A tryptophan sits in a loop at one edge of this binding site, beside a stretch of oily helical surface fringed with arginines. It belongs to a carboxymuconolactone decarboxylase-like domain-containing protein from Alcanivoracaceae.

The target sequence: MNTDLLQPEGGWAGPAQARLEVPPPSQRGLLFRTASRVSHLFDRPELPAVFPLLHRNPRLFWGWLFFASRLMPWGRLAAPARELLILRTAWLCRSRYEWGQHVEIAERVGVADRDILAVTRGPEAFSNTTLRTLIQACDELHQADCLSDDTWRQLQVRHNDSQLLEIMMLVGHYRMLAGVLISCGLPLEARMEDNLKAFYARIRALIQTD

The starting design, a 66-residue minibinder: MSATEELAELLMKEVDDDTKEEIKEIFKEVKNVPPGEKAIIRLIVDKAKEGESALDALGKVFVYAQ

The predicted pose of the binder on its target:
Amino acid sequence: MNTDLLQPEGGWAGPAQARLEVPPPSQRGLLFRTASRVSHLFDRPELPAVFPLLHRNPRLFWGWLFFASRLMPWGRLAAPARELLILRTAWLCRSRYEWGQHVEIAERVGVADRDILAVTRGPEAFSNTTLRTLIQACDELHQADCLSDDTWRQLQVRHNDSQLLEIMMLVGHYRMLAGVLISCGLPLEARMEDNLKAFYARIRALIQTD
Amino acid sequence: MSATEELAELLMKEVDDDTKEEIKEIFKEVKNVPPGEKAIIRLIVDKAKEGESALDALGKVFVYAQ
Repeated sequence: MNTDLLQPEGGWAGPAQARLEVPPPSQRGLLFRTASRVSHLFDRPELPAVFPLLHRNPRLFWGWLFFASRLMPWGRLAAPARELLILRTAWLCRSRYEWGQHVEIAERVGVADRDILAVTRGPEAFSNTTLRTLIQACDELHQADCLSDDTWRQLQVRHNDSQLLEIMMLVGHYRMLAGVLISCGLPLEARMEDNLKAFYARIRALIQTD
Repeated sequence: MSATEELAELLMKEVDDDTKEEIKEIFKEVKNVPPGEKAIIRLIVDKAKEGESALDALGKVFVYAQ
């Protein structure tokens, strides 16, 4: 039973049961084995399930991982802003896996609880104009697959052409990933479930003081 | 020196003796690394050459790039 304090309109998407089993990490691949051995040093005792899931297609997995790495961690957008874009995308797509994973990652990069809460409410919940415009861009790409002239000009205030492309590619990338995660019914890992519950406990206090 | 060998050396500088032996064993046992995986290894090594910890770069890829 889903007891999340916050849920997107229409609830979280996807089938009740996983359609593809998450296999154990490959013990034959160099990076999987090495990352698995050292993952506890990053407060992740197990690798996120998305990696072994997508590695069911190794040819596509390595190309995907390379592209994703160029968006984060080694993208040219500020990490907190990047997480807000991903969180809004996950929310609009109603992907609980992507939401839960990125609530935790957003915390790692210093996104405030108030800003994560604001993602669930939309652009109007952000007093910071730069952040509001990023969330508005997510909404426009979700609804229309096109940025309005006003949003485009507002993004240009703080972003060069390369960064504008990165914003659009990041949002599109995480929309694609959400579709895969939802369709596969990938469940959130127990450690991430605990983190999400702790986040909602903190959020409950914030909602009551507003 | 290959990117794979560079990665192993870089990681071994950052971990305890038990982990060093496990990394050595993993890198010794894996004889064929697919081209896509080699590209990730090169990316991590390049970040380490730019001053990032190789261990941190590896972890960031497998935590953040989702």

The binder's second helix lies along target Arg33 and Arg37, while its third and fourth cover the surface around target Leu31 and that tryptophan, Trp74. Every structure and outcome here is a computational prediction, with no experiment behind it. Each candidate is compared with the parent sequence, the best design up to that point.

## Candidate 1

Changing binder Ile26 to Thr, Ala57 to Ile, Lys60 to Met and Phe62 to Tyr is predicted to weaken binding greatly. Phe62, on the fourth helix, occupies a hydrophobic pocket around target Leu31 and Phe32. Tyrosine stays there but loses target Ala35 and Phe51, perhaps because its hydroxyl is awkward to bury. The other substituted residues keep their partners, though any could share the blame.

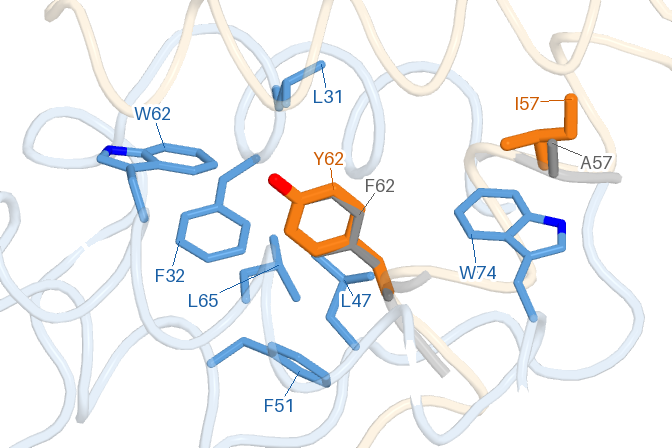
Phe62 to Tyr and Ala57 to Ile, with old side chains in gray, new ones in orange, and target residues including Leu31 and Trp74 in blue. Only one of the repeated predictions is pictured each time, with dashes for its possible hydrogen bonds; only those that persist from model to model count as bonds in the text.

## Candidate 2

With Glu37 to Gln and Gln66 to Val, the binder ranks worse. On the third helix, Gln37 preserves the hydrogen bonds to the backbone of target Leu30 and Leu31 but carries no charge. At the binder's tip, valine gives up a hydrogen bond to target Gln101 and contact with Ile105.

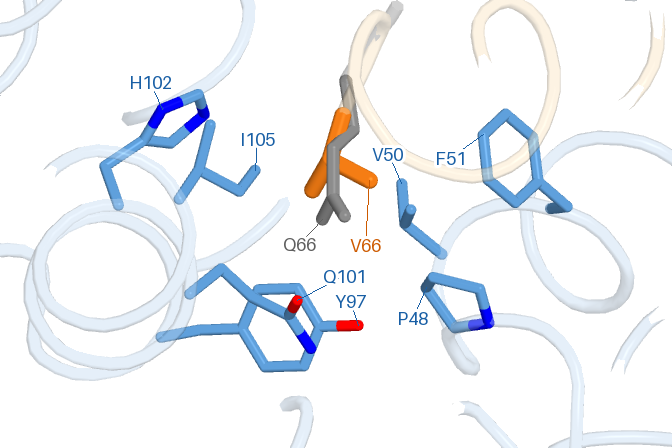
Gln66 to Val beside target Pro48, Gln101 and Ile105.

## Candidate 3

Binder Val30 to Asn and Val63 to Tyr are together predicted to boost binding. Where Val63 meets only target Arg44, the larger tyrosine also reaches Pro48 and Ile105 and hydrogen-bonds to Glu104. Asn30, in a loop, adds target Gly29 to its contact with Leu30. The wider coverage may explain the gain, and this becomes the parent sequence.

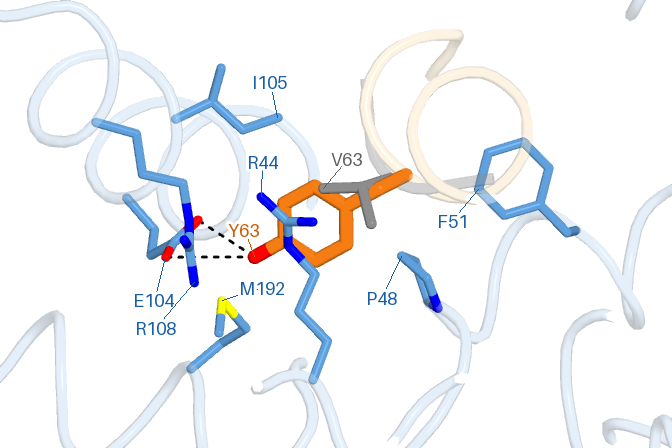
Val63 to Tyr among target Arg44, Pro48, Glu104 and Ile105.

## Candidate 4

A binder carrying Asp16 to Pro, Val61 to Ile, Tyr64 to Leu and Ala65 to Tyr comes out ahead in the prediction. Pro16 gives its loop a contact with target Leu41, and the longer Ile61 adds target Ser69. Leu64 trades a hydrogen bond to target Arg44 for Pro48 and Phe51, while Tyr65 settles against target Phe42 and Arg44. Extra nonpolar packing plausibly helps, even as binder Tyr63 leaves target Glu104. All four substitutions carry forward.

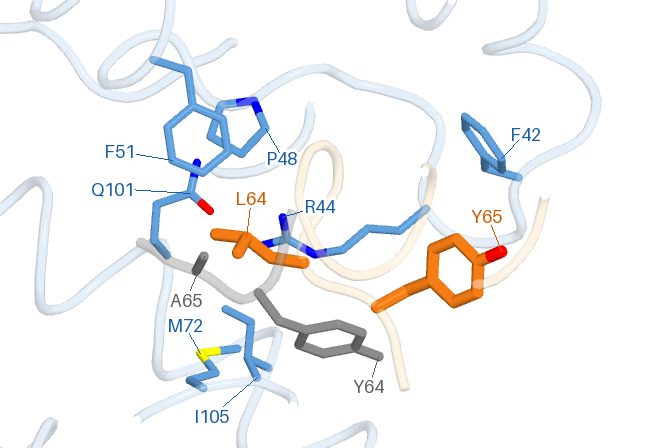
Tyr64 to Leu and Ala65 to Tyr near target Phe42, Arg44 and Phe51.

## Candidate 5

The predicted effect of binder Thr4 to Ile, Glu37 to Leu, Gly59 to Leu and Tyr63 to Phe is strongly negative. Leu37 cannot make glutamate's hydrogen bonds. Leu59 fills space by target Ser39 and Phe42, possibly displacing binder residue 63, which moves toward target Phe51 and Met72. Binder position 4 remains peripheral.

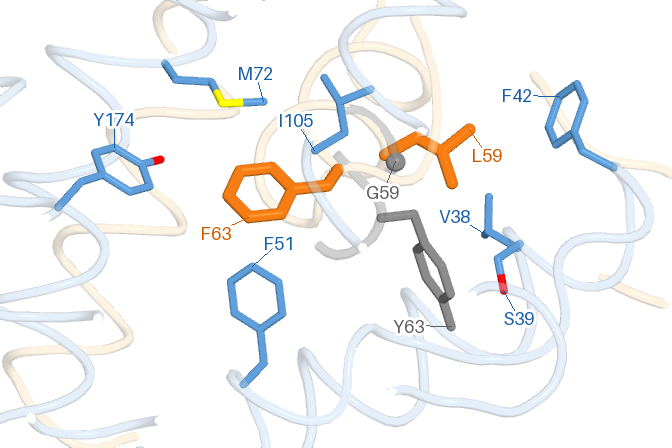
Tyr63 to Phe and Gly59 to Leu with target Ser39, Phe42 and Phe51.

## Candidate 6

Switching binder Thr19 to Tyr and Gln66 to Pro is predicted to diminish binding. Tyr19, on the second helix, rests more fully on target Arg37 and Val38, and Pro66 moves from target Val109 to the Pro48 patch, which binder Leu64 partly vacates. These contacts offer no clear explanation.

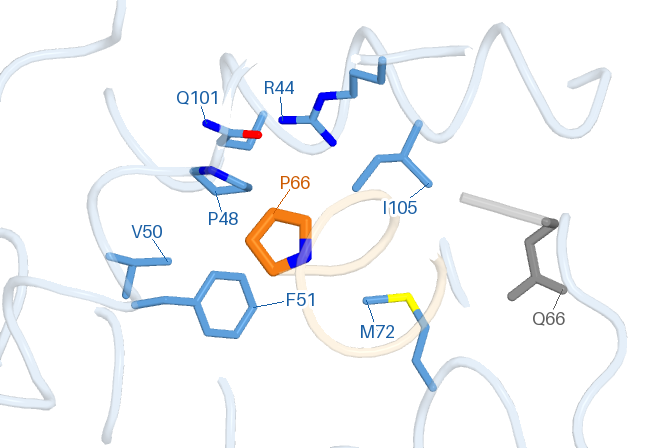
Gln66 to Pro near target Pro48, Phe51 and Gln101, with the old binder overlaid on the new pose.

## Candidate 7

Phe27 to Leu with Leu58 to Met puts the binder behind in the prediction. Leu27 still touches target Leu30, while Met58 exchanges target Phe42 for Thr34. One helical turn away, binder Phe62 loses target Ala35 and Leu47, suggesting that even these conservative substitutions disturb the fit.

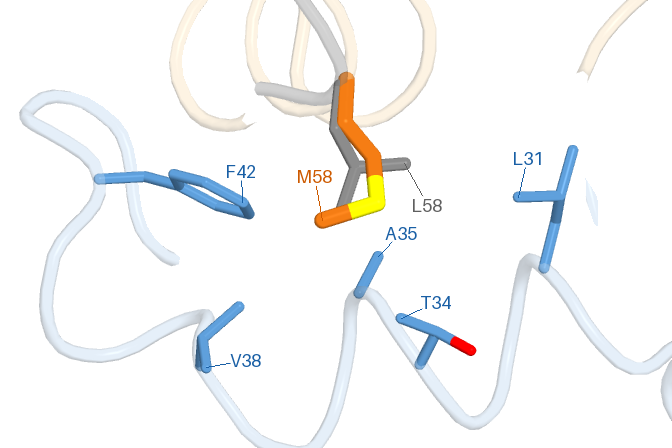
Leu58 to Met beside target Thr34, Ala35 and Phe42.

## Candidate 8

The binder ranks far worse with Ala39 to Pro and Ile61 to Ala. The short Ala61 keeps target Trp74 but no longer reaches Leu65 or Ser69, probably leaving a gap. Pro39 retains target Phe66, although proline could strain the third helix.

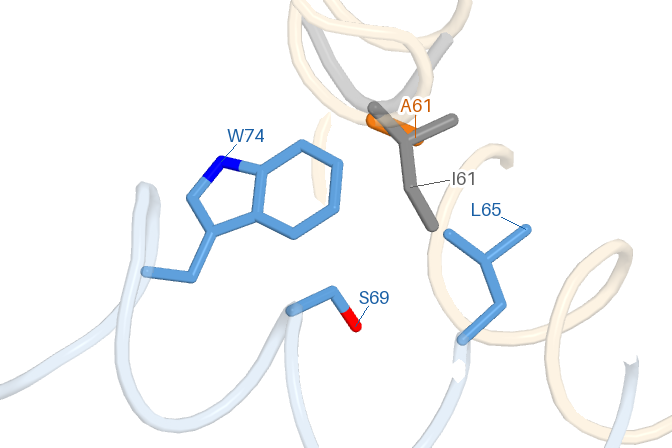
Ile61 to Ala facing target Leu65, Ser69 and Trp74.

## Candidate 9

Binder Leu55 to Arg plus Phe62 to Tyr is predicted to weaken binding. Leu55, on the fourth helix, covers target Val38, Leu41 and Phe42. Arginine keeps only Leu41, and its charge seems ill suited to that greasy patch. Tyr62 again brings a hydroxyl into the pocket, swapping target Leu47 for Phe61.

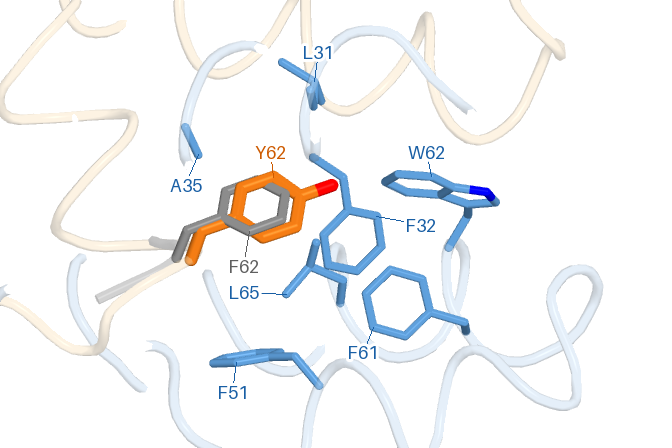
Phe62 to Tyr among target Leu31, Phe32, Phe61 and Trp62.

## Candidate 10

Changing binder Ile26 to His and Glu37 to Lys has a large negative predicted effect. His26 shifts from target Arg33 to Leu30, and binder Glu29 loses its salt bridge to that arginine. Lys37 forfeits the hydrogen bonds to target Leu30 and Leu31. These residues begin a helix, where exposed backbone NH groups generally favor a negative partner.

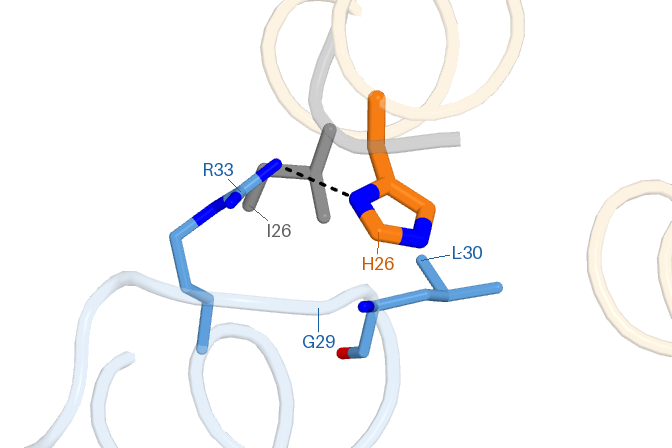
Ile26 to His near target Leu30 and Arg33, with the old binder overlaid on the new pose.

## Candidate 11

Val15 to Met, Glu37 to Phe, Ile61 to Val and Tyr63 to Phe leave the binder far behind in the prediction. Phe37 touches target Leu31 and Trp62 but loses the backbone hydrogen bonds. Val61 drops target Ser69, and Phe63 lacks the hydroxyl that bonds to target Ala35. Any of these losses could matter, while Met15 only grazes the surface.

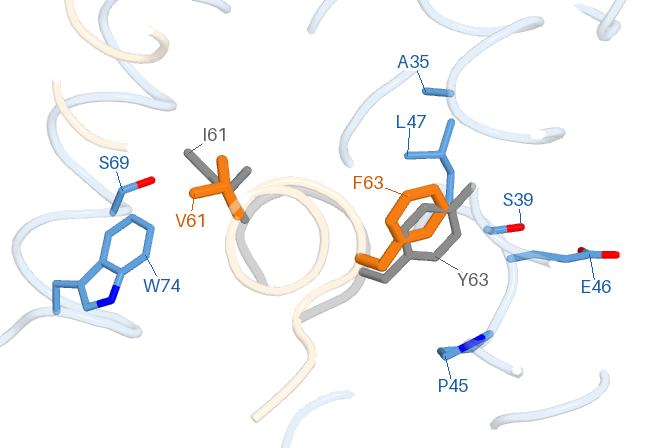
Tyr63 to Phe and Ile61 to Val with target Ala35, Ser39, Ser69 and Trp74.

## Candidate 12

Binder Asn30 to Gln and Leu43 to Asn are predicted to diminish binding sharply. Leu43, on the third helix, lies against target Phe66 and Trp74. Asparagine loses Phe66 and gains a hydrogen bond to target Arg70, likely a poor exchange for covering an aromatic ring. Gln30 also lets go of target Gly29.

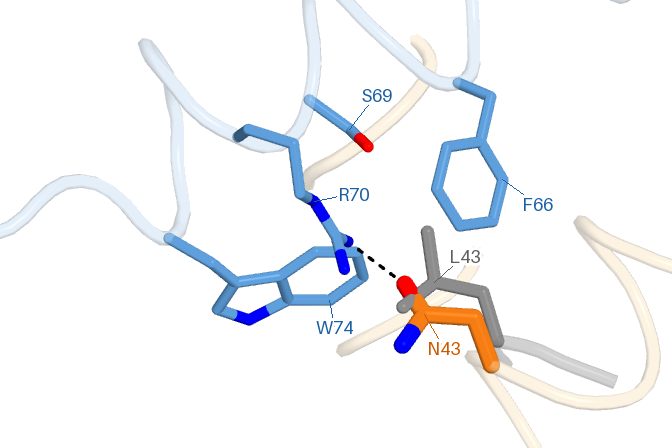
Leu43 to Asn beside target Phe66, Arg70 and Trp74.

## Candidate 13

Pairing Phe27 to Ile with Phe62 to Tyr makes the binder rank much worse. Ile27 only brushes target Leu30, Tyr62 loses target Leu47, and the salt bridge from binder Glu22 to target Arg37 disappears. The hydroxyl is again a suspect, but so is a looser second helix.

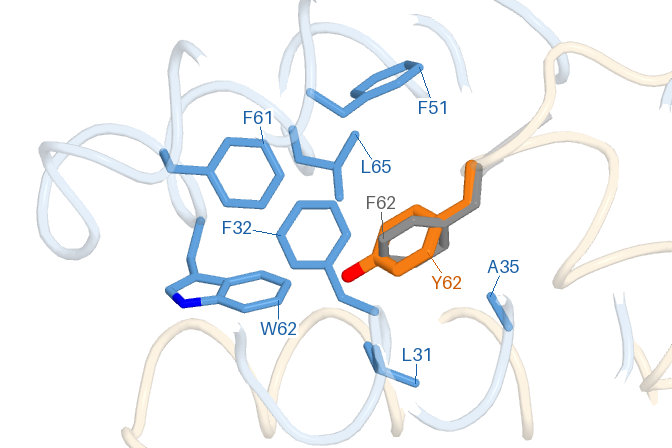
Phe62 to Tyr surrounded by target Leu31, Phe32, Ala35 and Leu65.

## Candidate 14

Binder Glu37 to Gln, Ala57 to Leu, Ile61 to Val and Gln66 to Ser are predicted to weaken binding substantially. Gln37 again keeps the backbone hydrogen bonds, hinting that glutamate's charge itself matters. Leu57 stays on target Trp74, but Val61 loses target Ser69 and Ser66 moves to target Phe42, so the cause remains uncertain.

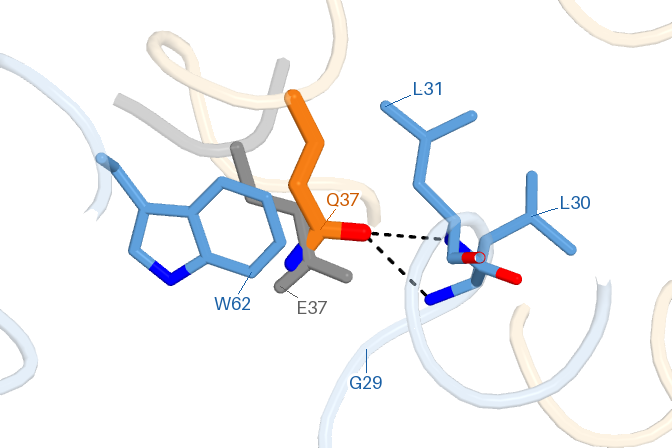
Glu37 to Gln next to target Gly29, Leu30, Leu31 and Trp62.

## Candidate 15

With Pro16 to Ile, Glu37 to Leu, Ile40 to Tyr and Leu64 to Tyr, the binder comes out far behind in the prediction. Ile16 leaves target Leu41, and Leu37 sheds the hydrogen bonds. Tyr40 loses target Leu31 and Phe66, while Tyr64 loses target Pro48 and Phe51. Both rings may fit less well than the aliphatic side chains they replace.

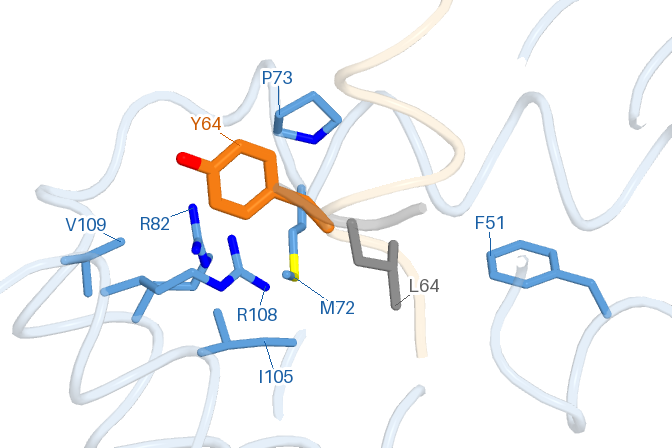
Leu64 to Tyr near target Phe51, Met72 and Ile105.

## Candidate 16

Binder Glu22 to Asp, Phe62 to Leu, Tyr63 to Leu and Gln66 to Pro are predicted to strengthen binding. Asp22 preserves the salt bridge to target Arg37. Leu62 holds target Leu31, Phe32 and Ala35, and Leu63 keeps target Ala35, Ser39, Phe42 and Leu47. The leucines touch less than the rings they replace, so the gain may reflect an easier fit. Pro66 reaches target Pro48, Phe51 and Gln101, but it also appears in the lower-ranked candidate 6 and cannot be credited alone. All four substitutions are kept.

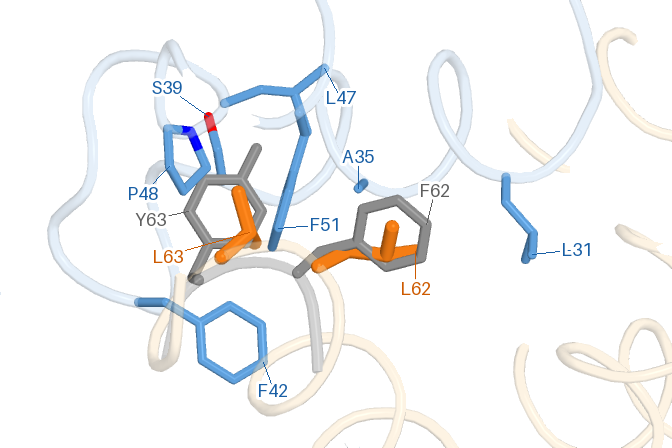
Tyr63 to Leu and Phe62 to Leu against target Leu31, Ala35, Phe42 and Leu47.

## What this target wants

Candidate 16, which builds on candidates 3 and 4, is the best design overall and ranks far better than the start.

Its sequence: MSATEELAELLMKEVPDDTKEDIKEIFKENKNVPPGEKAIIRLIVDKAKEGESALDALGKILLLYP

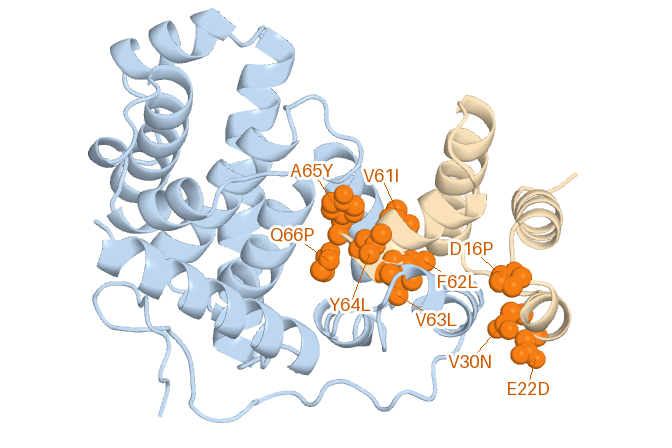
The final complex, with the target in pale blue, the binder in pale orange and side chains that differ from the start as orange spheres.

The predictions favor a largely aliphatic binder face: Ile40, Leu43 and Ile61 over the target's Leu65, Phe66 and Trp74 region, and leucines at 55, 58, 62 and 63 along the target helix from Leu31 to Phe42. At the rim, they favor binder Glu37 against the backbone of target Leu30 and Leu31, and retain acidic residues at binder positions 22 and 29 opposite target Arg37 and Arg33. The binder's last few residues change partners readily, so their preferences appear to depend on their neighbors.

The predictions disfavor binders that replace Glu37, even with glutamine, put tyrosine at 40 or 62, shrink Ile61, or make positions 43 or 55 polar. Because every substitution arrives with others, each preference is an inference, best supported where the pattern repeats, at binder positions 37, 61 and 62.